# Mutating a minibinder against a tectonin domain-containing protein

Our target, a tectonin domain-containing protein from Actinomycetes: MAHWKKISGGLSGISVGSRSNVWGINPAGSIYRFTNDDATPWHNVPGTATDISAAADGTVWAVNASHEIFRYTGDQP

Our starting design, a 77-residue minibinder: DIDPNFKEITLEEALKLGPIFASIAKKMAKNHPDVKFFKRVDDKGNTSLATLLKDGLQIKFDVDGNIPTMYFFEPNQ

Predicted structure:
Amino acid sequence: MAHWKKISGGLSGISVGSRSNVWGINPAGSIYRFTNDDATPWHNVPGTATDISAAADGTVWAVNASHEIFRYTGDQP
Amino acid sequence: DIDPNFKEITLEEALKLGPIFASIAKKMAKNHPDVKFFKRVDDKGNTSLATLLKDGLQIKFDVDGNIPTMYFFEPNQ
């Protein structure tokens, strides 16, 4: 039966580039990548950000509290 | 469409649903120009924002306070 699957969160911002490129941030500025694993749906990535944007091509952009812009260029190993 | 209570809305309408939904909608429209937005209001007056991407991916967002919860549509079990 079709249904909406809830993804546990606690994030303050979520950006969806594709089913396999989903990123979020929490109120403290911690950065998370969606794993597609029900047990551990979010993987913490080093760094902090105040905003994050995931593109359809797999590109990820983040900006930190100092207004510096970061680009992540692919999947994690 | 699994949820007949969702009504299609424009990006402009999605941007008026509050700051969290507006942030989500802006990023989705930027990364997915063909995205369709949908709105549902539940029995308690809580608004849900849903998005349908070109590849058929459907994602729903609820906001409790300032914390979004993300849901993926699962067409079959």

Let's look at the site. The binder's fourth strand pairs with the target strand running from H3 to I7. Its third strand rests against target W4, I14, V16 and R19, while its second helix reaches the stretches around target V16 and D51 to A54.

Every structure and outcome here is computed, not measured. Each step mutates the working design, the best so far, and is compared with it.

## 1. N31H and N76S

Helix residue N31 hydrogen-bonds to the backbone of target A54, while loop residue N76 has no lasting contact. The double mutant comes out ahead in the prediction and becomes the working design. H31 keeps that bond, adds one to target S53 and rests against A54 and A55. S76 meets target M1 and bonds to the A2 backbone. Either gain could be responsible.

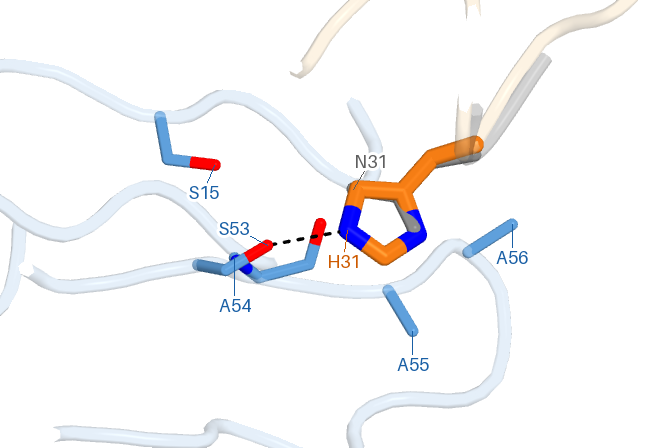
N31H beside target S53, A54 and A55, with the old side chain gray, the new one orange and target residues blue. Only one of the repeated predictions is pictured each time, with dashes for its possible hydrogen bonds; the text counts only contacts that most of the models share.

## 2. F72L and F73P

In the pairing strand, F72 contacts target I7, R19 and F34, and F73 covers target A2, H3 and W4. These mutations are expected to hurt. L72 loses R19, P73 retains only W4, and the working design's salt bridge from binder E74 to target R19 disappears. Smaller side chains probably cover too little, and proline suits strands poorly.

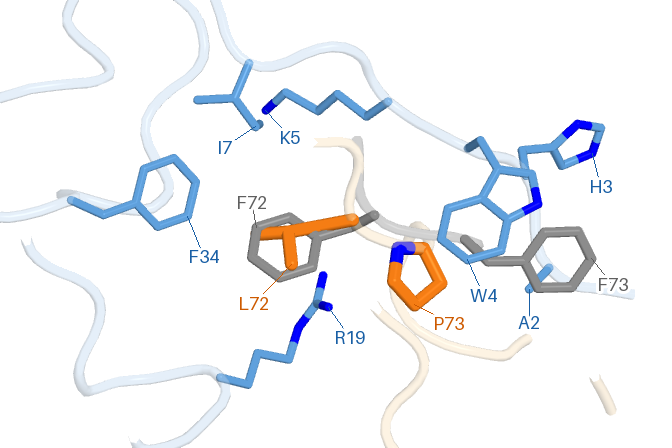
F72L and F73P with target A2 to K5, I7, R19 and F34.

## 3. H32Q and I67V

Binder H32 hydrogen-bonds to the backbone of target V16 and G17, and I67 touches target G10. The variant is predicted to bind more weakly. V67 still meets G10, but Q32 keeps only the G17 bond. Despite new contacts elsewhere, binder F72 and E74 both lose target R19. Histidine's ring may fit this stretch better than flexible glutamine.

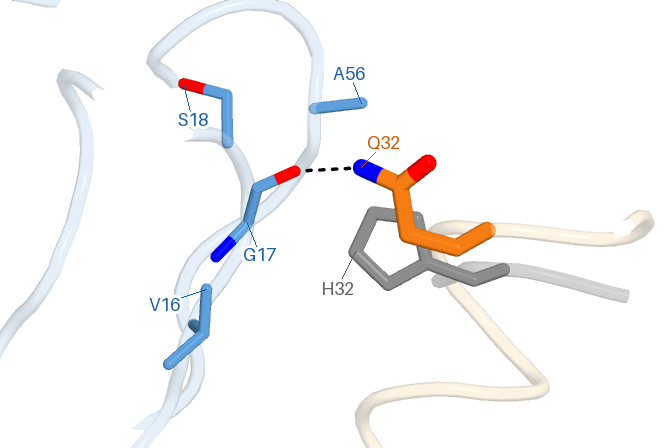
H32Q near target V16 and G17.

## 4. F72L and F73L

Both phenylalanines, which span target A2 to W4 and I7, R19 and F34, now become leucine. The prediction puts this pair behind. L73 preserves its predecessor's contacts, whereas L72 again misses R19 and the E74 salt bridge goes. Position 72 looks the likelier culprit.

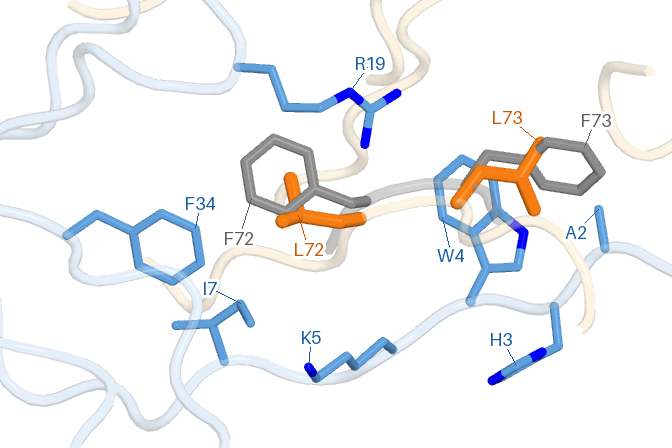
F72L and F73L beside target A2, H3, W4, I7, R19 and F34.

## 5. K27H and F73K

Helix residue K27 forms a salt bridge with target D51 and bonds to the I52 backbone, while F73 lies over target A2 to W4. This change is predicted to impair binding severely, and the binder cannot be placed reliably. Histidine is shorter and mostly uncharged, and lysine puts charge against a tryptophan, so either could be costly.

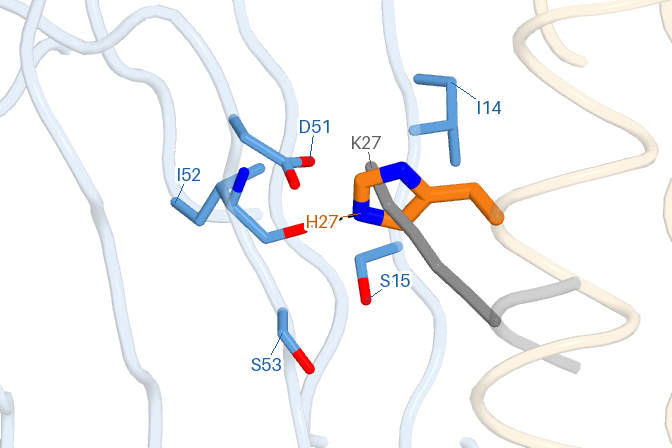
K27H with target D51 and I52.

## 6. I59L and Y71A

Strand residues I59 and Y71 contact target V16 and target W4, K5 and K6, respectively. The mutant falls behind in the prediction. L59 keeps V16, but A71 loses K5, and the E74 salt bridge breaks. Removing tyrosine's broad ring plausibly leaves the target strand less covered.

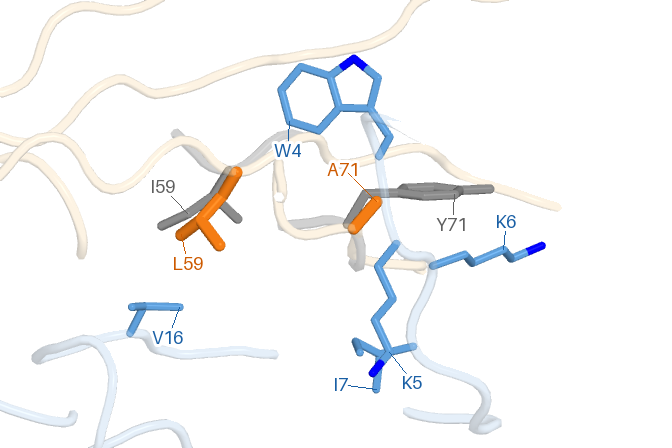
Y71A and I59L beside target W4, K5, K6 and V16.

## 7. P68V and P75E

At opposite ends of the pairing strand, P68 touches target L11, S12 and I14, and P75 grazes target A2. We get a design predicted to bind much more tightly, and we carry it forward. V68 adds a backbone hydrogen bond with target L11 and contact with G13, while E75 stays peripheral. Unlike proline, valine has a backbone NH to donate, which probably extends the pairing, though neither mutation is tested alone.

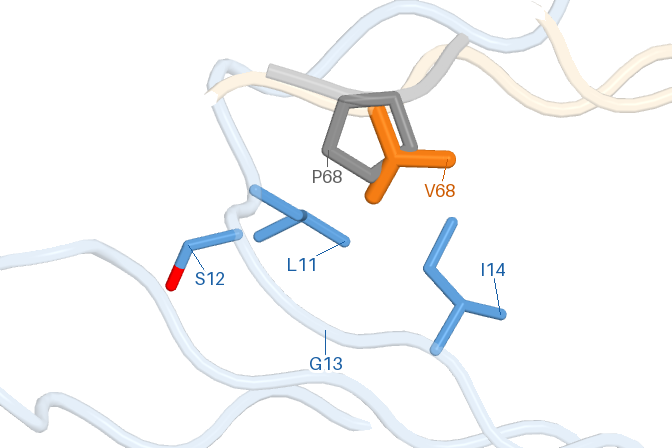
P68V along target L11, S12, G13 and I14.

## 8. D1M, I2P and F73L

Binder D1 and I2 have no persistent target contact, and F73 covers target A2 to W4. The combination is expected to hurt badly. No trustworthy complex emerges, so we have no contacts to explain why.

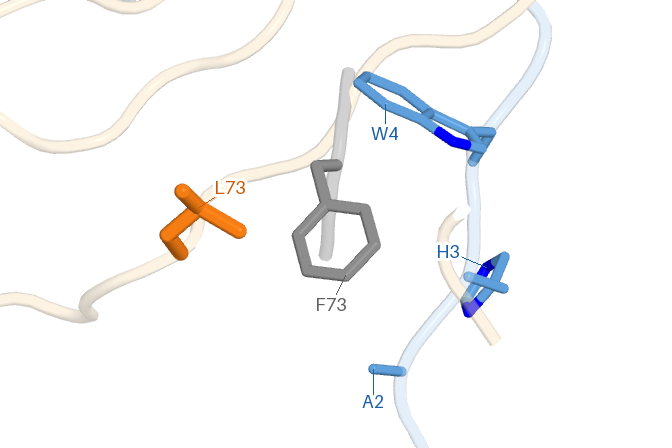
F73L overlaid on the earlier design's pose, with target A2, H3 and W4.

## 9. I2P and F73L

Now binder D1 stays, and we mutate only the noncontacting I2 and F73, over target A2 to W4. Again the prediction is far behind, with the binder's placement uncertain. So D1M is not needed for the drop. Since L73 held its contacts in step 4, proline may be disturbing the binder's own structure.

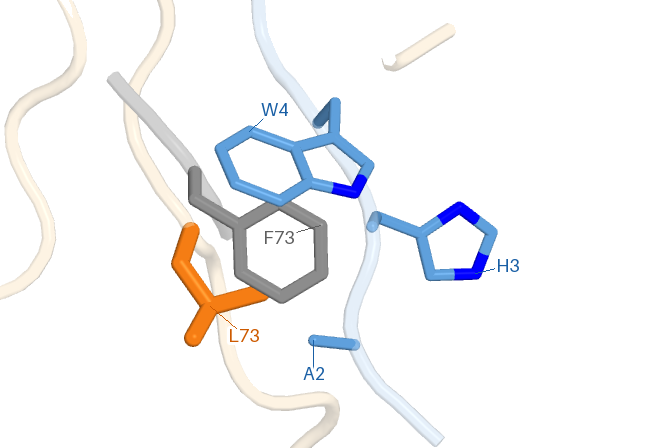
F73L beside target A2, H3 and W4.

## 10. S23K, D62E and F73L

Helix residue S23 brushes target D51, strand residue D62 has no regular partner, and F73 covers target A2 to W4. This trio is predicted to improve binding and becomes the working design. L73 keeps those contacts, E62 gains none, and K23 only skims target T50 and D51. Attraction between K23 and D51 might help, but the contacts offer no clear explanation. Leucine is evidently tolerated at 73, which further implicates I2P.

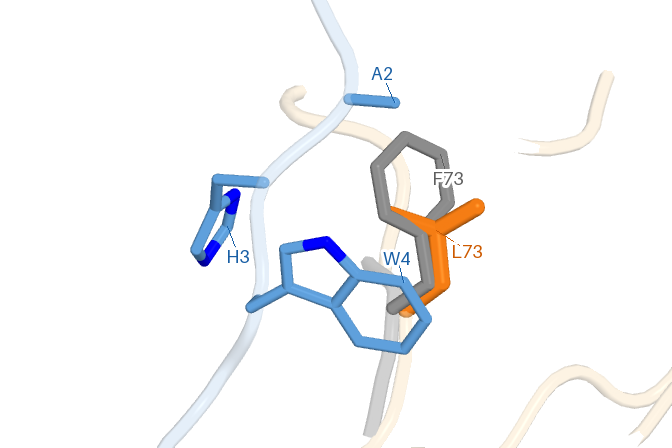
F73L with target A2, H3 and W4.

## 11. Y71A and E75D

Binder Y71 spans target W4 to K6, and E75 lightly touches target M1 and A2. Weaker binding is predicted. A71 again loses K5, and D75 grazes only A2. Two setbacks sharing Y71A suggest that the ring matters.

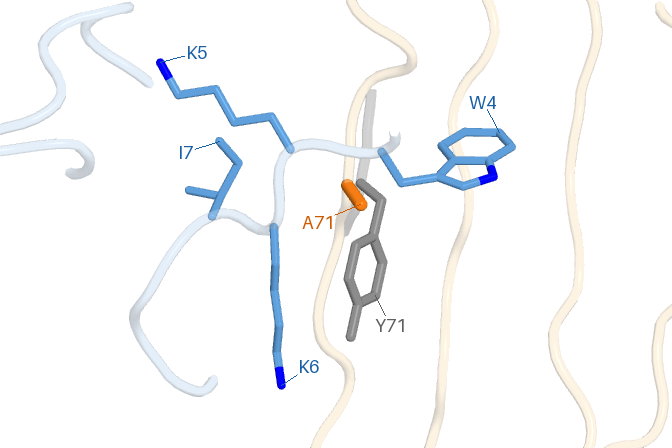
Y71A beside target W4, K5 and K6.

## 12. M28L and L73E

Helix residue M28 just reaches target V16, and L73 covers target A2 to W4. The pair comes out behind in the prediction. L28 sits more firmly against V16, but E73 keeps only W4, H32's contact with target G17 loosens, and the E74 salt bridge goes. Position 73 seems to prefer a nonpolar side chain.

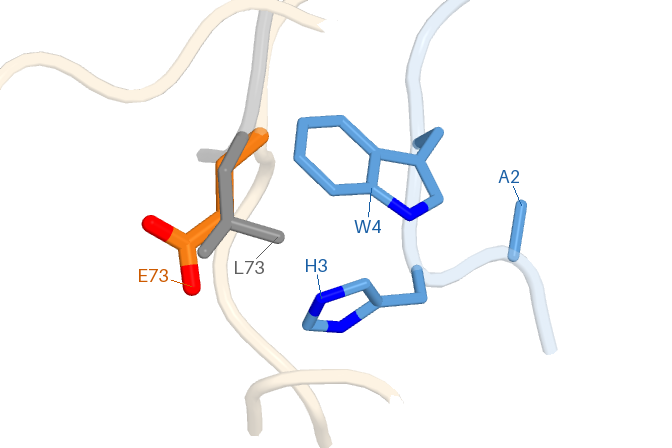
L73E near target A2, H3 and W4.

## 13. L57I and F72M

Binder L57 leans on target R19, as does F72, which also meets I7 and F34. Predicted binding weakens sharply. Both replacements keep their partners, yet the E74 salt bridge vanishes. Perhaps the aromatic ring helps position R19, but the contacts hardly explain so large a drop.

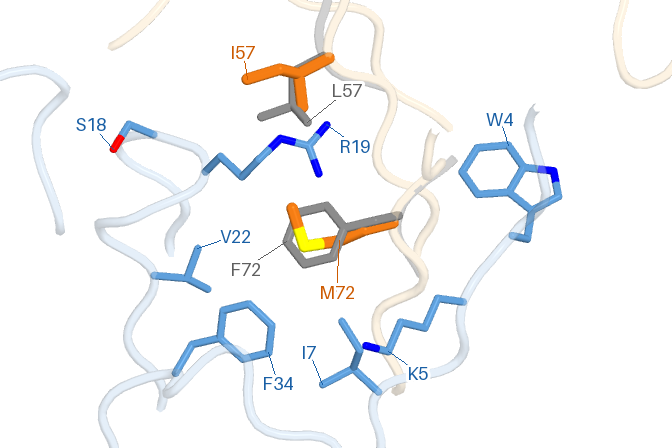
F72M and L57I with target I7, R19 and F34.

## 14. K60E, N66D and M70L

Binder K60 lies against target W4, and loop residue N66 skims target L11, S12 and P27. M70 nestles among target I7, I14, V22 and W42. This variant lands far behind in the prediction. E60 keeps W4 and D66 stays marginal, but L70 loses I14 and V22, and binder V68 loses L11 and G13 packing. Branched leucine probably cannot reach as deep as methionine, though the added negative charge may also contribute.

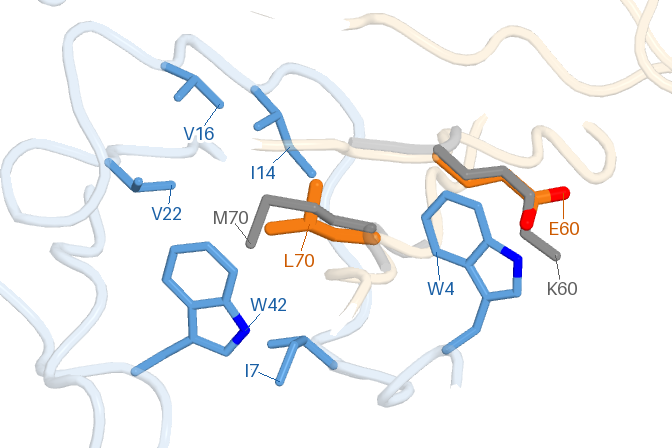
M70L and K60E with target W4, I7, I14, V22 and W42.

## 15. K27R and K60R

Binder K27 engages target D51, I52 and S53, and K60 rests on target W4. The swap is expected to hurt. R60 keeps W4, and R27 keeps its salt bridge but trades I52 for a bond to the target's I14 backbone. Charge alone seems insufficient, and lysine's slimmer tip may fit better.

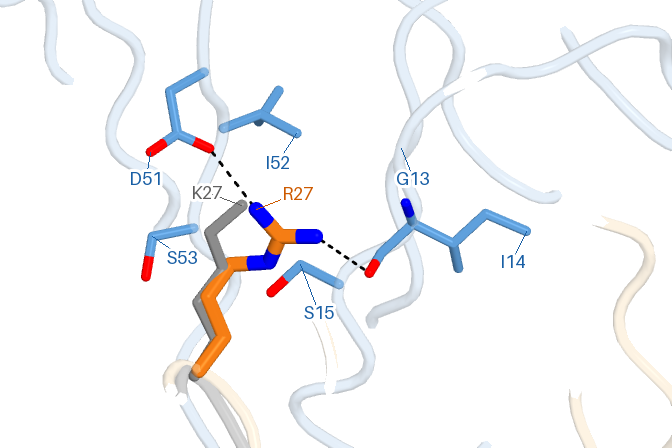
K27R near target I14, D51, I52 and S53.

## 16. Q58L, F72L and L73F

Binder Q58 touches target W4, F72 meets target I7, R19 and F34, and L73 covers target A2 to W4. Together these mutations are predicted to impair binding. L58 and F73 keep the old contacts, but L72 once more loses R19, and the E74 salt bridge goes too. This supports a role for the ring at 72.

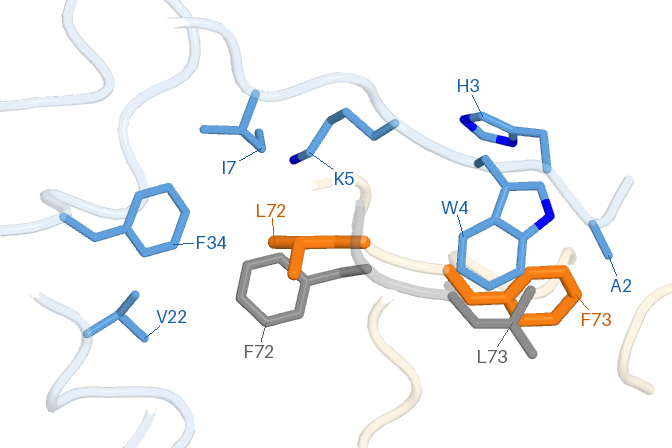
F72L and L73F beside target A2, H3, W4, I7 and F34.

## 17. M28V, I59L and E74A

Binder M28 grazes target V16, and I59 sits against it. E74 pairs with target H3, touches K5 and forms the salt bridge to R19. The result is predicted to bind far more weakly. V28 and L59 keep similar contacts, while A74 retains only its backbone pairing. Binder F72 also loses R19, and H32 its V16 bond. Losing the carboxylate is a likely cause, though it isn't isolated.

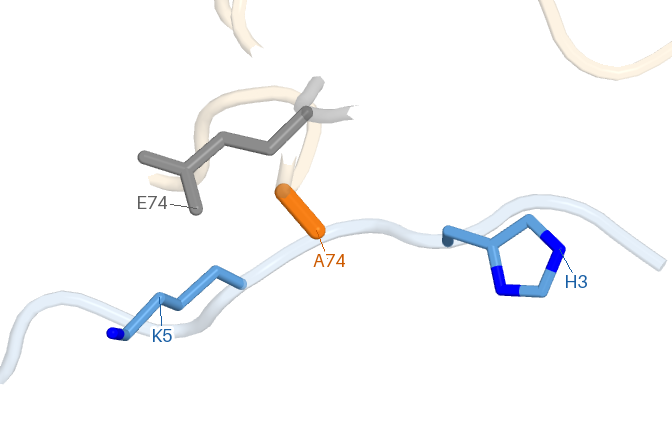
E74A with target H3 and K5, the old binder overlaid on the new pose.

## What this target wants

Our best design, from step 10: DIDPNFKEITLEEALKLGPIFAKIAKKMAKHHPDVKFFKRVDDKGNTSLATLLKDGLQIKFEVDGNIVTMYFLEESQ

It carries S23K, N31H, D62E, P68V, F73L, P75E and N76S, and comes out far ahead of the start in the prediction, with a confidently modelled interface.

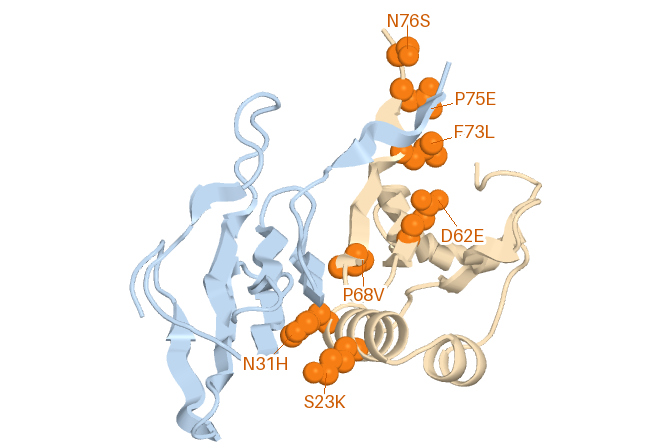
The final complex, target pale blue and binder pale orange, with side chains that differ from the start as orange spheres.

The predictions favor a long, paired strand, with a residue at binder position 68 that can donate a backbone hydrogen bond to target L11. Along that strand, they favor methionine at 70 for the hydrophobic pocket, aromatic rings at 71 and 72, leucine or phenylalanine at 73, and glutamate at 74 facing target R19. In and just beyond the helix, they favor lysine at 27 for target D51 and histidines at 31 and 32 for hydrogen bonding.

They disfavor shrinking the rings at 71 and 72, charge at 73, proline at 2, 68 or 73, and changes that break the salt bridge to R19. Because the mutations come in groups, each of these preferences remains an inference.